Reading a minibinder interface, side chain by side chain

A tryptophan on a strand of the target, bacterial L-2,4-diaminobutyric acid acetyltransferase, lay against three side chains from a single helix of a 74-residue minibinder. The structures and binding effects described here were all computed, and none was measured in a laboratory.

Target sequence: MSPESANSAVTLEPTFRRAEPADGKAMYELVQEMGGLELNTAYFYILFCIDFADTCVVAEVDGKLAGFVLGHRPPKRPDAVFVWQVGVAPWMRKRGLARKLLEAFLAQNPDARWLEASVTPDNTASRKLFKSVARDRGVDCEISDYMPAELFPGGHEAEDLFRIGPFDSNSNQVGKQ

Starting binder: MNSGLPPKEALDEMDRMANEALDELLAKGKITEAQHKKKKAKLAAMMKEAKDATAKGIKVNFKSLFFILAYLTS

This is the structural model for those sequences.
């Protein structure tokens, strides 16, 4: 193994942090660039990075946005963290960053007992991603009806609720312990 | 009822519903005239953004748009 190979791996390693207000614009621009993700309004990204920042995580490589998770705590289920969108920059694909982002998201919210998302039945990639969290943590992944199609004013599929947990209150993801 | 409205029609319906909700909040005294004006301007900007994106063939997330409209009109 050469020293250059080891150093290269270090320079590509993402760092994770809580979202800040300026990240909203960066997320909006990234999603427009990516293709393949549904675009939320700029207001949505900015609002989440301000009012919901505790449930939003940014991944950076060399100061550049590499990925993100946006979520909130449902008012009716405040011990859960609900994921709205996971984004990964095209130049960071196939490195497991989406999975790492979800771990960083849970580490930022160590009191959360449940990880939730709403997923259409045909979204195989998201289903695999969230099921992998359940598998890795040895907890159940419950899937139930959540948003029937009739609630949407347009041609939108029903969305199921993925509910992963419960996490042990001692399962702290702050990697220094 | 399986409402498969085209994206532009769905956005127009969301726009109409949100405007009606804001007008109702004003009429019930839940928001001031100044708040109503600000919220109307923000709604217009967001709906224009979504409609412009749809016209370019970009898939807009209706779930998050519905959430933001509900948040704005609460």
């Amino acid at each position: 193994m050469s020293p250059e190979s080891a150093n290269s791996a270090v320079t590509l390693e993402p760092t994770f942090r809580r979202a800040e207000p300026a990240d909203g614009k960066a997320m909006y621009e990234l999603v427009q660039e990516m293709g393949g993700l549904e675009l939320n309004t700029a207001y949505f990204y900015i609002l989440f990075c301000i009012d919901f920042a505790d449930t939003c995580v940014v991944a950076e490589v060399d100061g550049k946005l590499a990925g993100f998770v946006l979520g909130h705590r449902p008012p009716k289920r405040p011990d859960a963290v609900f994921v709205w969108q996971v984004g990964v920059a095209p130049w960071m694909r196939k490195r497991g960053l989406a999975r790492k982002l979800l771990e960083a998201f849970l580490a930022q919210n160590p009191d959360a007992r449940w990880l939730e998302a709403s997923v259409t039945p045909d979204n195989t990639a998201s289903r695999k991603l969230f099921k992998s969290v359940a598998r890795d943590r040895g907890v159940d992944c419950e899937i139930s009806d959540y948003m029937p199609a009739e609630l949407f004013p347009g041609g939108h599929e029903a969305e199921d609720l993925f509910r992963i947990g419960p996490f042990d209150s001692n399962s702290n993801q702050v990697g220094k312990q | 009822m399986n409402s498969g409205l085209p994206p532009k029609e769905a956005l127009d319906e969301m726009d109409r519903m949100a405007n009606e909700a804001l007008d109702e909040l004003l009429a019930k005294g839940k928001i001031t005239e100044a708040q109503h004006k600000k919220k109307k301007a923000k709604l217009a900007a967001m709906m224009k953004e979504a409609k412009d994106a749809t016209a370019k063939g970009i898939k807009v997330n209706f779930k998050s748009l519905f959430f933001i409209l509900a948040y704005l009109t609460s």

That tryptophan was W84, and its partners were K63, S64 and F67 on the binder's third helix. The binder's second helix rested against target Y28 and Y43, while the loop between those two helices ran along target E38 and L39.

1. The first variant combined L5->Y in the binder's opening loop with L65->K in its third helix, and was expected to reduce affinity. L5 had formed a backbone hydrogen bond with target G155, while L65 had grazed target T41. The variant could not be placed reliably on the target, and neither mutation could be singled out, so the starting design stayed.

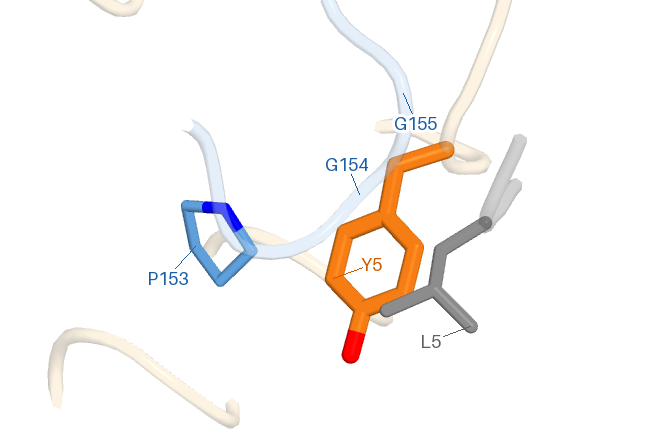
L5->Y near target P153, G154 and G155, with the old side chain in gray, the new one in orange and target residues in blue. In every panel, a dashed line is a polar contact in that particular model; the description keeps to bonds found in a majority of the models.

2. M1->Y and S3->H, both in the opening loop, left predicted affinity about the same. Y1 brushed target E38 and H156, where methionine had lacked a steady partner. H3 traded serine's faint contacts for packing against target H156 and E157. These additions apparently counted for little and were not kept.

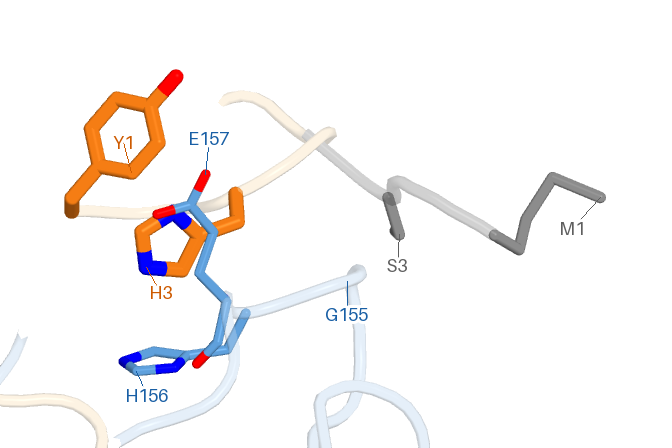
S3->H and M1->Y with target G155, H156 and E157, the old binder laid onto the new pose.

3. Pairing L5->V with S64->L was expected to reduce affinity sharply. L5 had bonded to target G155 through its backbone, whereas S64 had hydrogen-bonded to target N40 and nestled against F44 and W84. No dependable binding arrangement emerged. Leucine lacks a hydroxyl and may have crowded that spot, although the two mutations were not separated.

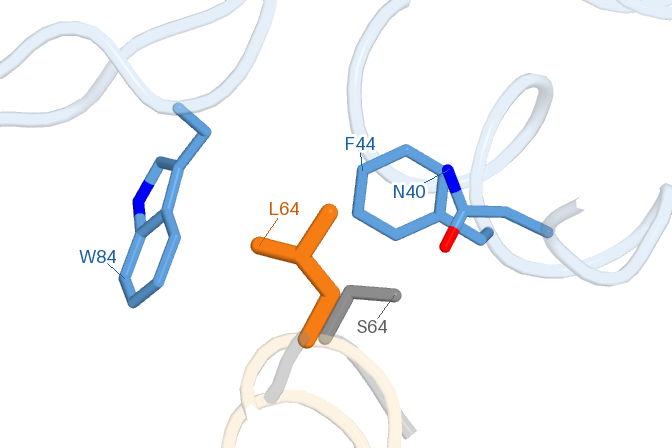
S64->L among target N40, F44 and W84.

4. With K42->M in the second helix and F67->V in the third, a large reduction in affinity was predicted. Binder K42 had leaned on target Y43, and F67 on target F48 and W84. The new complex was too uncertain to read. Valine plausibly fell short of those two rings, but K42->M may also have contributed.

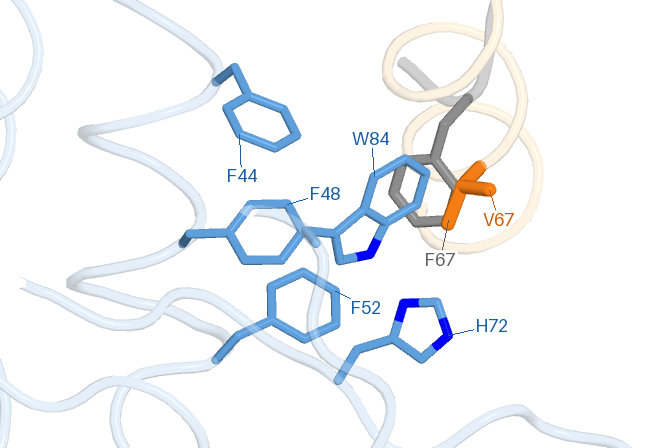
F67->V with target F44, F48, F52, H72 and W84.

5. The neighboring mutations F67->M and I68->L were expected to reduce affinity greatly. The original pair had covered target F48, W84, Y43 and F44, but the variant found no convincing position. Both replacements were hydrophobic, which suggested that this aromatic surface was sensitive to shape at one or both sites.

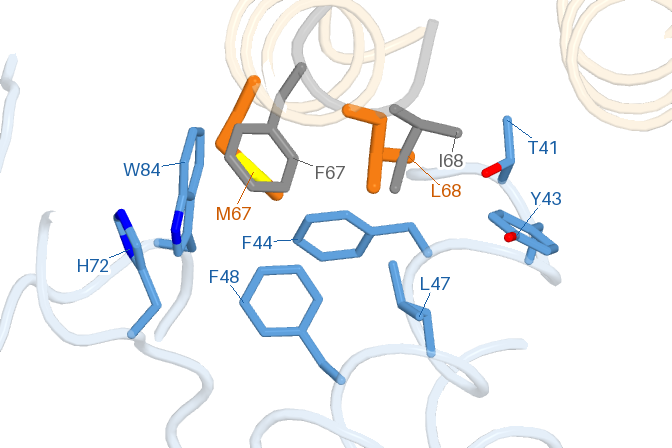
F67->M and I68->L with target residues including Y43, F44, F48 and W84.

6. G4->Q, in the opening loop, was expected to leave affinity essentially unchanged. Glycine had skimmed target G155, and glutamine only skimmed G154 and G155. The added side chain seemed to find nothing to hold, and the start remained the best design so far.

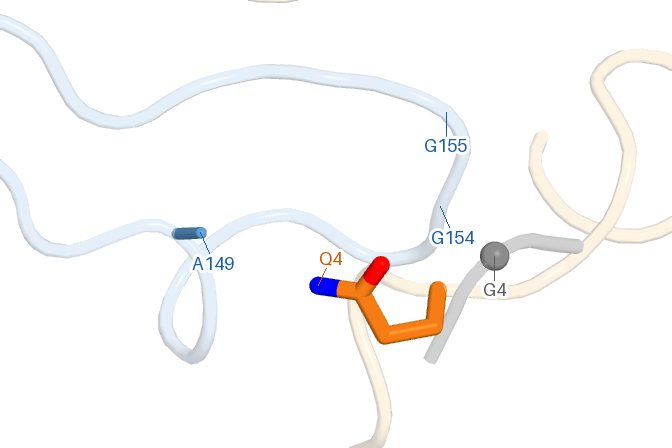
G4->Q near target A149, G154 and G155.

7. M46->I, in the second helix, was expected to enhance affinity. Both side chains packed against target Y43, and elsewhere binder Y71 gained contact with target F52. The branched, less flexible isoleucine may have seated the helix better. This variant became the best design so far.

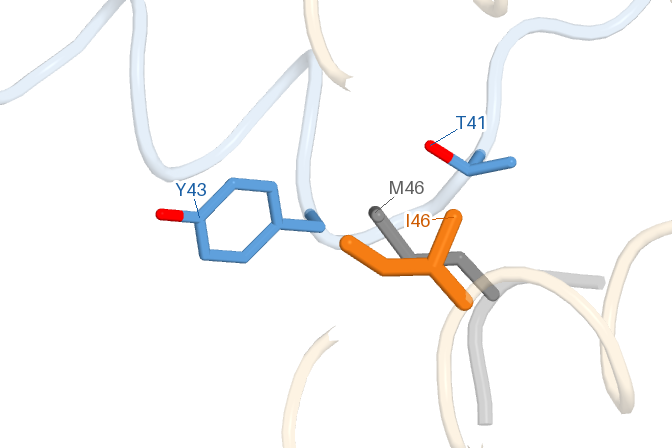
M46->I beside target T41 and Y43.

8. E49->R in the second helix came with N61->H in the connecting loop, and predicted affinity fell steeply. E49 had hydrogen-bonded to target Y28 and the backbone of A42, and N61 to target E38 and the backbone of L39. The variant had no trustworthy placement. Arginine cannot accept hydrogen bonds as glutamate does, a possible cause that remained entangled with N61->H.

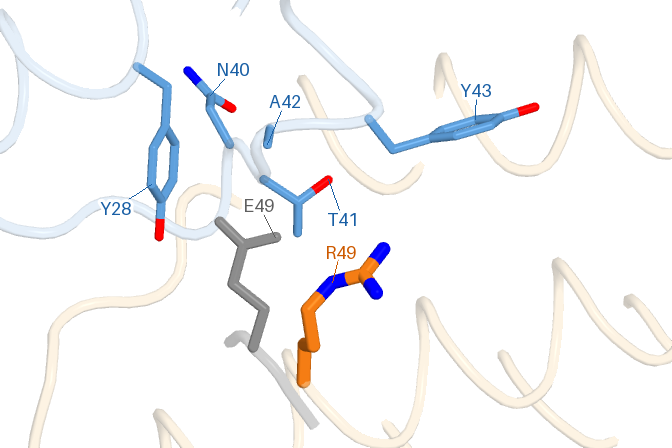
E49->R with target Y28, N40, T41, A42 and Y43.

9. I68->S, in the third helix, was expected to enhance affinity greatly. Isoleucine had touched target T41, Y43 and F44, whereas serine kept only Y43, and binder I58 lost its packing against target L39. These losses did not explain the gain, though a smaller side chain may have relieved crowding. S68 joined I46 in the best design so far.

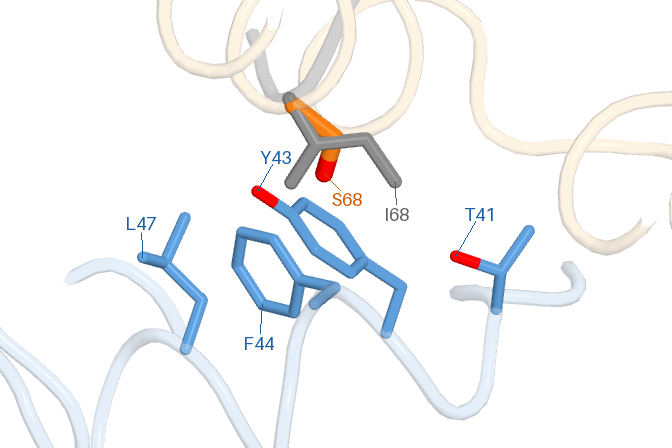
I68->S beside target T41, Y43, F44 and L47.

10. For F62->G, at the start of the third helix, the prediction was a large reduction in affinity. Phenylalanine had only grazed target H156, and glycine made no lasting contact. Binder I58 regained target L39, but binder K59 lost its salt bridge to target E38. Removing the ring may have loosened the binder's own structure near the loop.

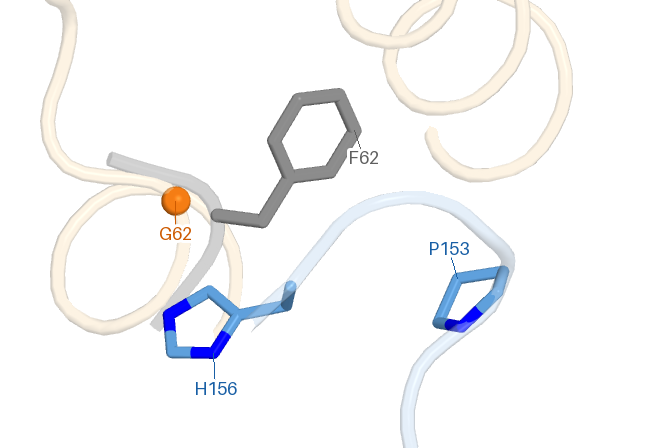
F62->G near target P153 and H156.

11. F66->W, a helical turn further along, made no appreciable difference to expected affinity. Neither ring touched the target consistently, so the extra bulk probably lay outside the interface. F66 was retained.

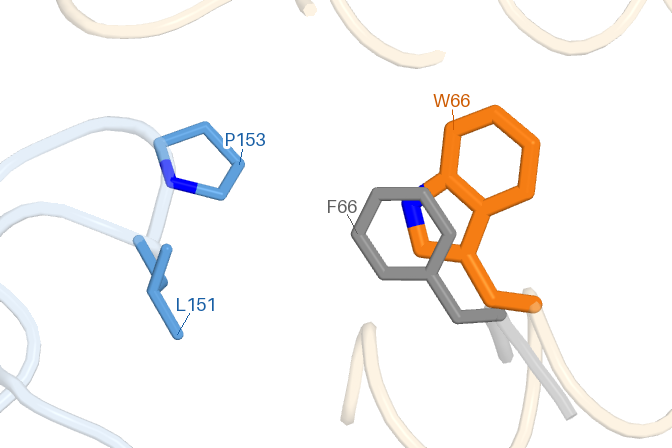
F66->W with target L151 and P153.

12. F62->N was expected to reduce affinity severely. The faint contact with target H156 disappeared, while binder L5 and I58 picked up packing against target G154 and L39, respectively. The contacts did not account for so large a loss. Together with the glycine result, it suggested that F62 helped support the binder's shape.

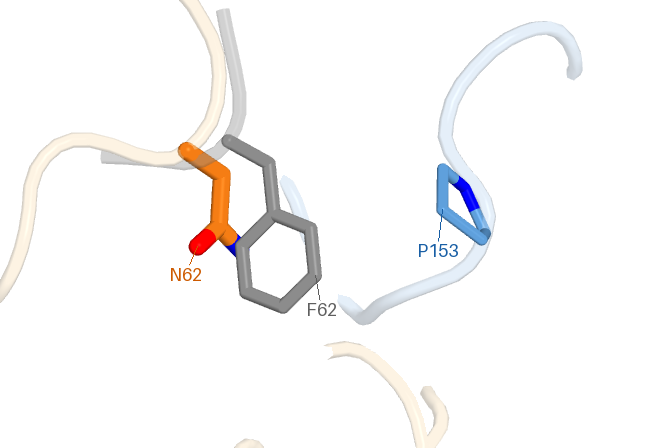
F62->N near target P153.

13. Together, M1->F and K42->I were expected to enhance affinity. Binder position 1 had no steady partner before or after. K42 by now only brushed target Y43, and isoleucine packed against that ring. Better hydrophobic cover was a plausible reason, although neither mutation was tested alone. Both were carried forward.

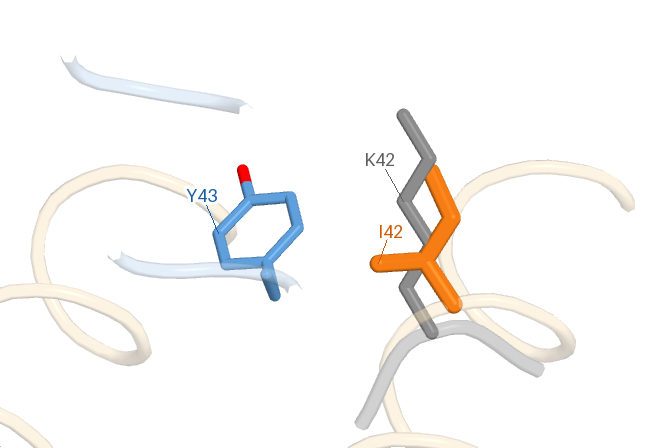
K42->I beside target Y43.

14. In the connecting loop, V60->S brought a steep reduction in predicted affinity. Valine had lightly touched target E38 and L39, and serine grazed only E38. New packing by binder F1, S3 and N61 did not compensate. The contacts left the loss unexplained, but valine may have braced the loop from within the binder.

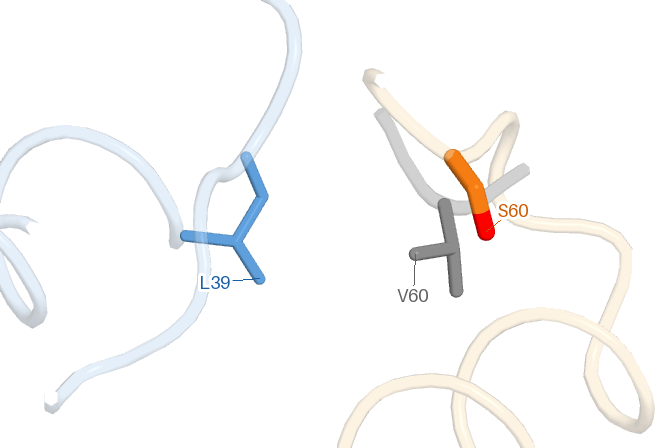
V60->S next to target L39.

15. K59->E in that loop and Y71->N in the third helix were expected to reduce affinity. E59 kept the backbone bond to target L39 but replaced a salt bridge to E38 with two nearby negative charges. N71 still reached target L47 but lost F52 and the hydrogen bond to D51. Either change could have been costly, despite new packing between binder F67 and target L47.

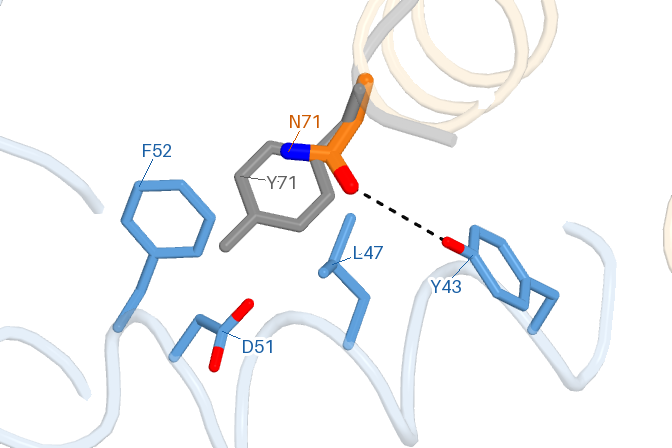
Y71->N with target Y43, L47, D51 and F52.

16. Affinity was expected to hold roughly steady with K63->H in the third helix. Histidine kept lysine's contact with target W84, gave up the salt bridge to E159 and packed against M147. The trade may have been about even, and K63 stayed.

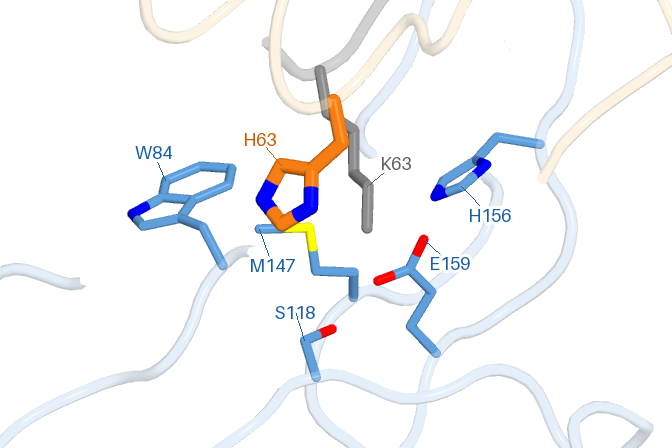
K63->H among target W84, S118, M147, H156 and E159.

17. Combining N61->M with K63->R was expected to reduce affinity sharply. M61 kept the backbone bond to target L39 but could only pack against E38, where asparagine had made a hydrogen bond. R63 preserved the contact with target W84 and the salt bridge to E159, and added a hydrogen bond to S118. The lost E38 bond was a possible cause, though arginine's bulk could not be excluded.

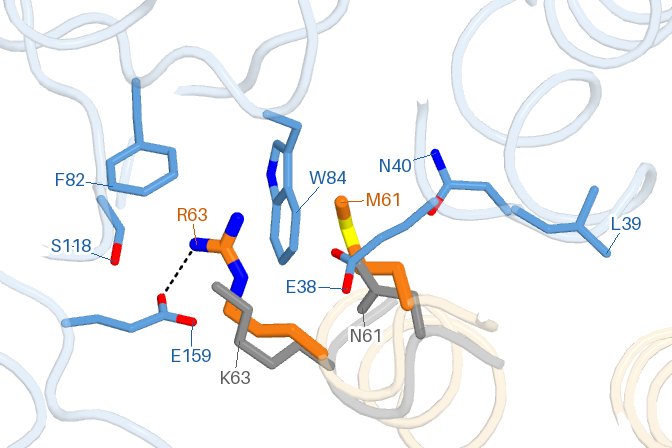
K63->R and N61->M with target residues including E38, L39, W84, S118 and E159.

The best design overall was variant 13, which carried M1->F, K42->I, M46->I and I68->S. Its predicted affinity was far better than that of the start, and its interface was modelled with confidence.

Final binder: FNSGLPPKEALDEMDRMANEALDELLAKGKITEAQHKKKKAILAAIMKEAKDATAKGIKVNFKSLFFSLAYLTS

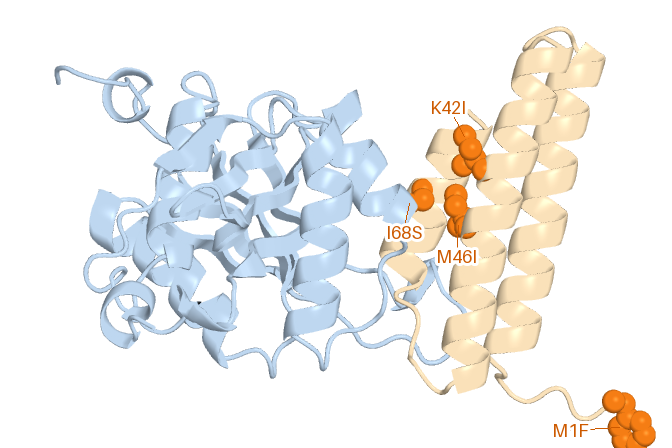
The final complex, with the target in pale blue, the binder in pale orange and side chains that differ from the start as orange spheres.

Around target Y43, the predictions favored isoleucine at binder position 46 and a small serine at 68. Isoleucine at 42 also fitted, though it was judged only alongside F1. The third helix carried much of the remaining interface, with aromatic F67 against target F48, F52 and W84, and Y71 against target L47, D51 and F52. Either lysine or histidine served at position 63.

The favored polar contacts joined binder E49 to target Y28 and the A42 backbone, binder S64 to target N40, and binder K59 and N61 to target E38 and the L39 backbone. Variants that reversed those charges, removed those side-chain hydrogen bonds or replaced the rings at 67 and 71 fared worse, although each carried two mutations. Single mutations gave the clearest warning: the predictions favored keeping hydrophobic V60 and F62 and avoiding small or polar replacements, even though both residues hardly touched the target.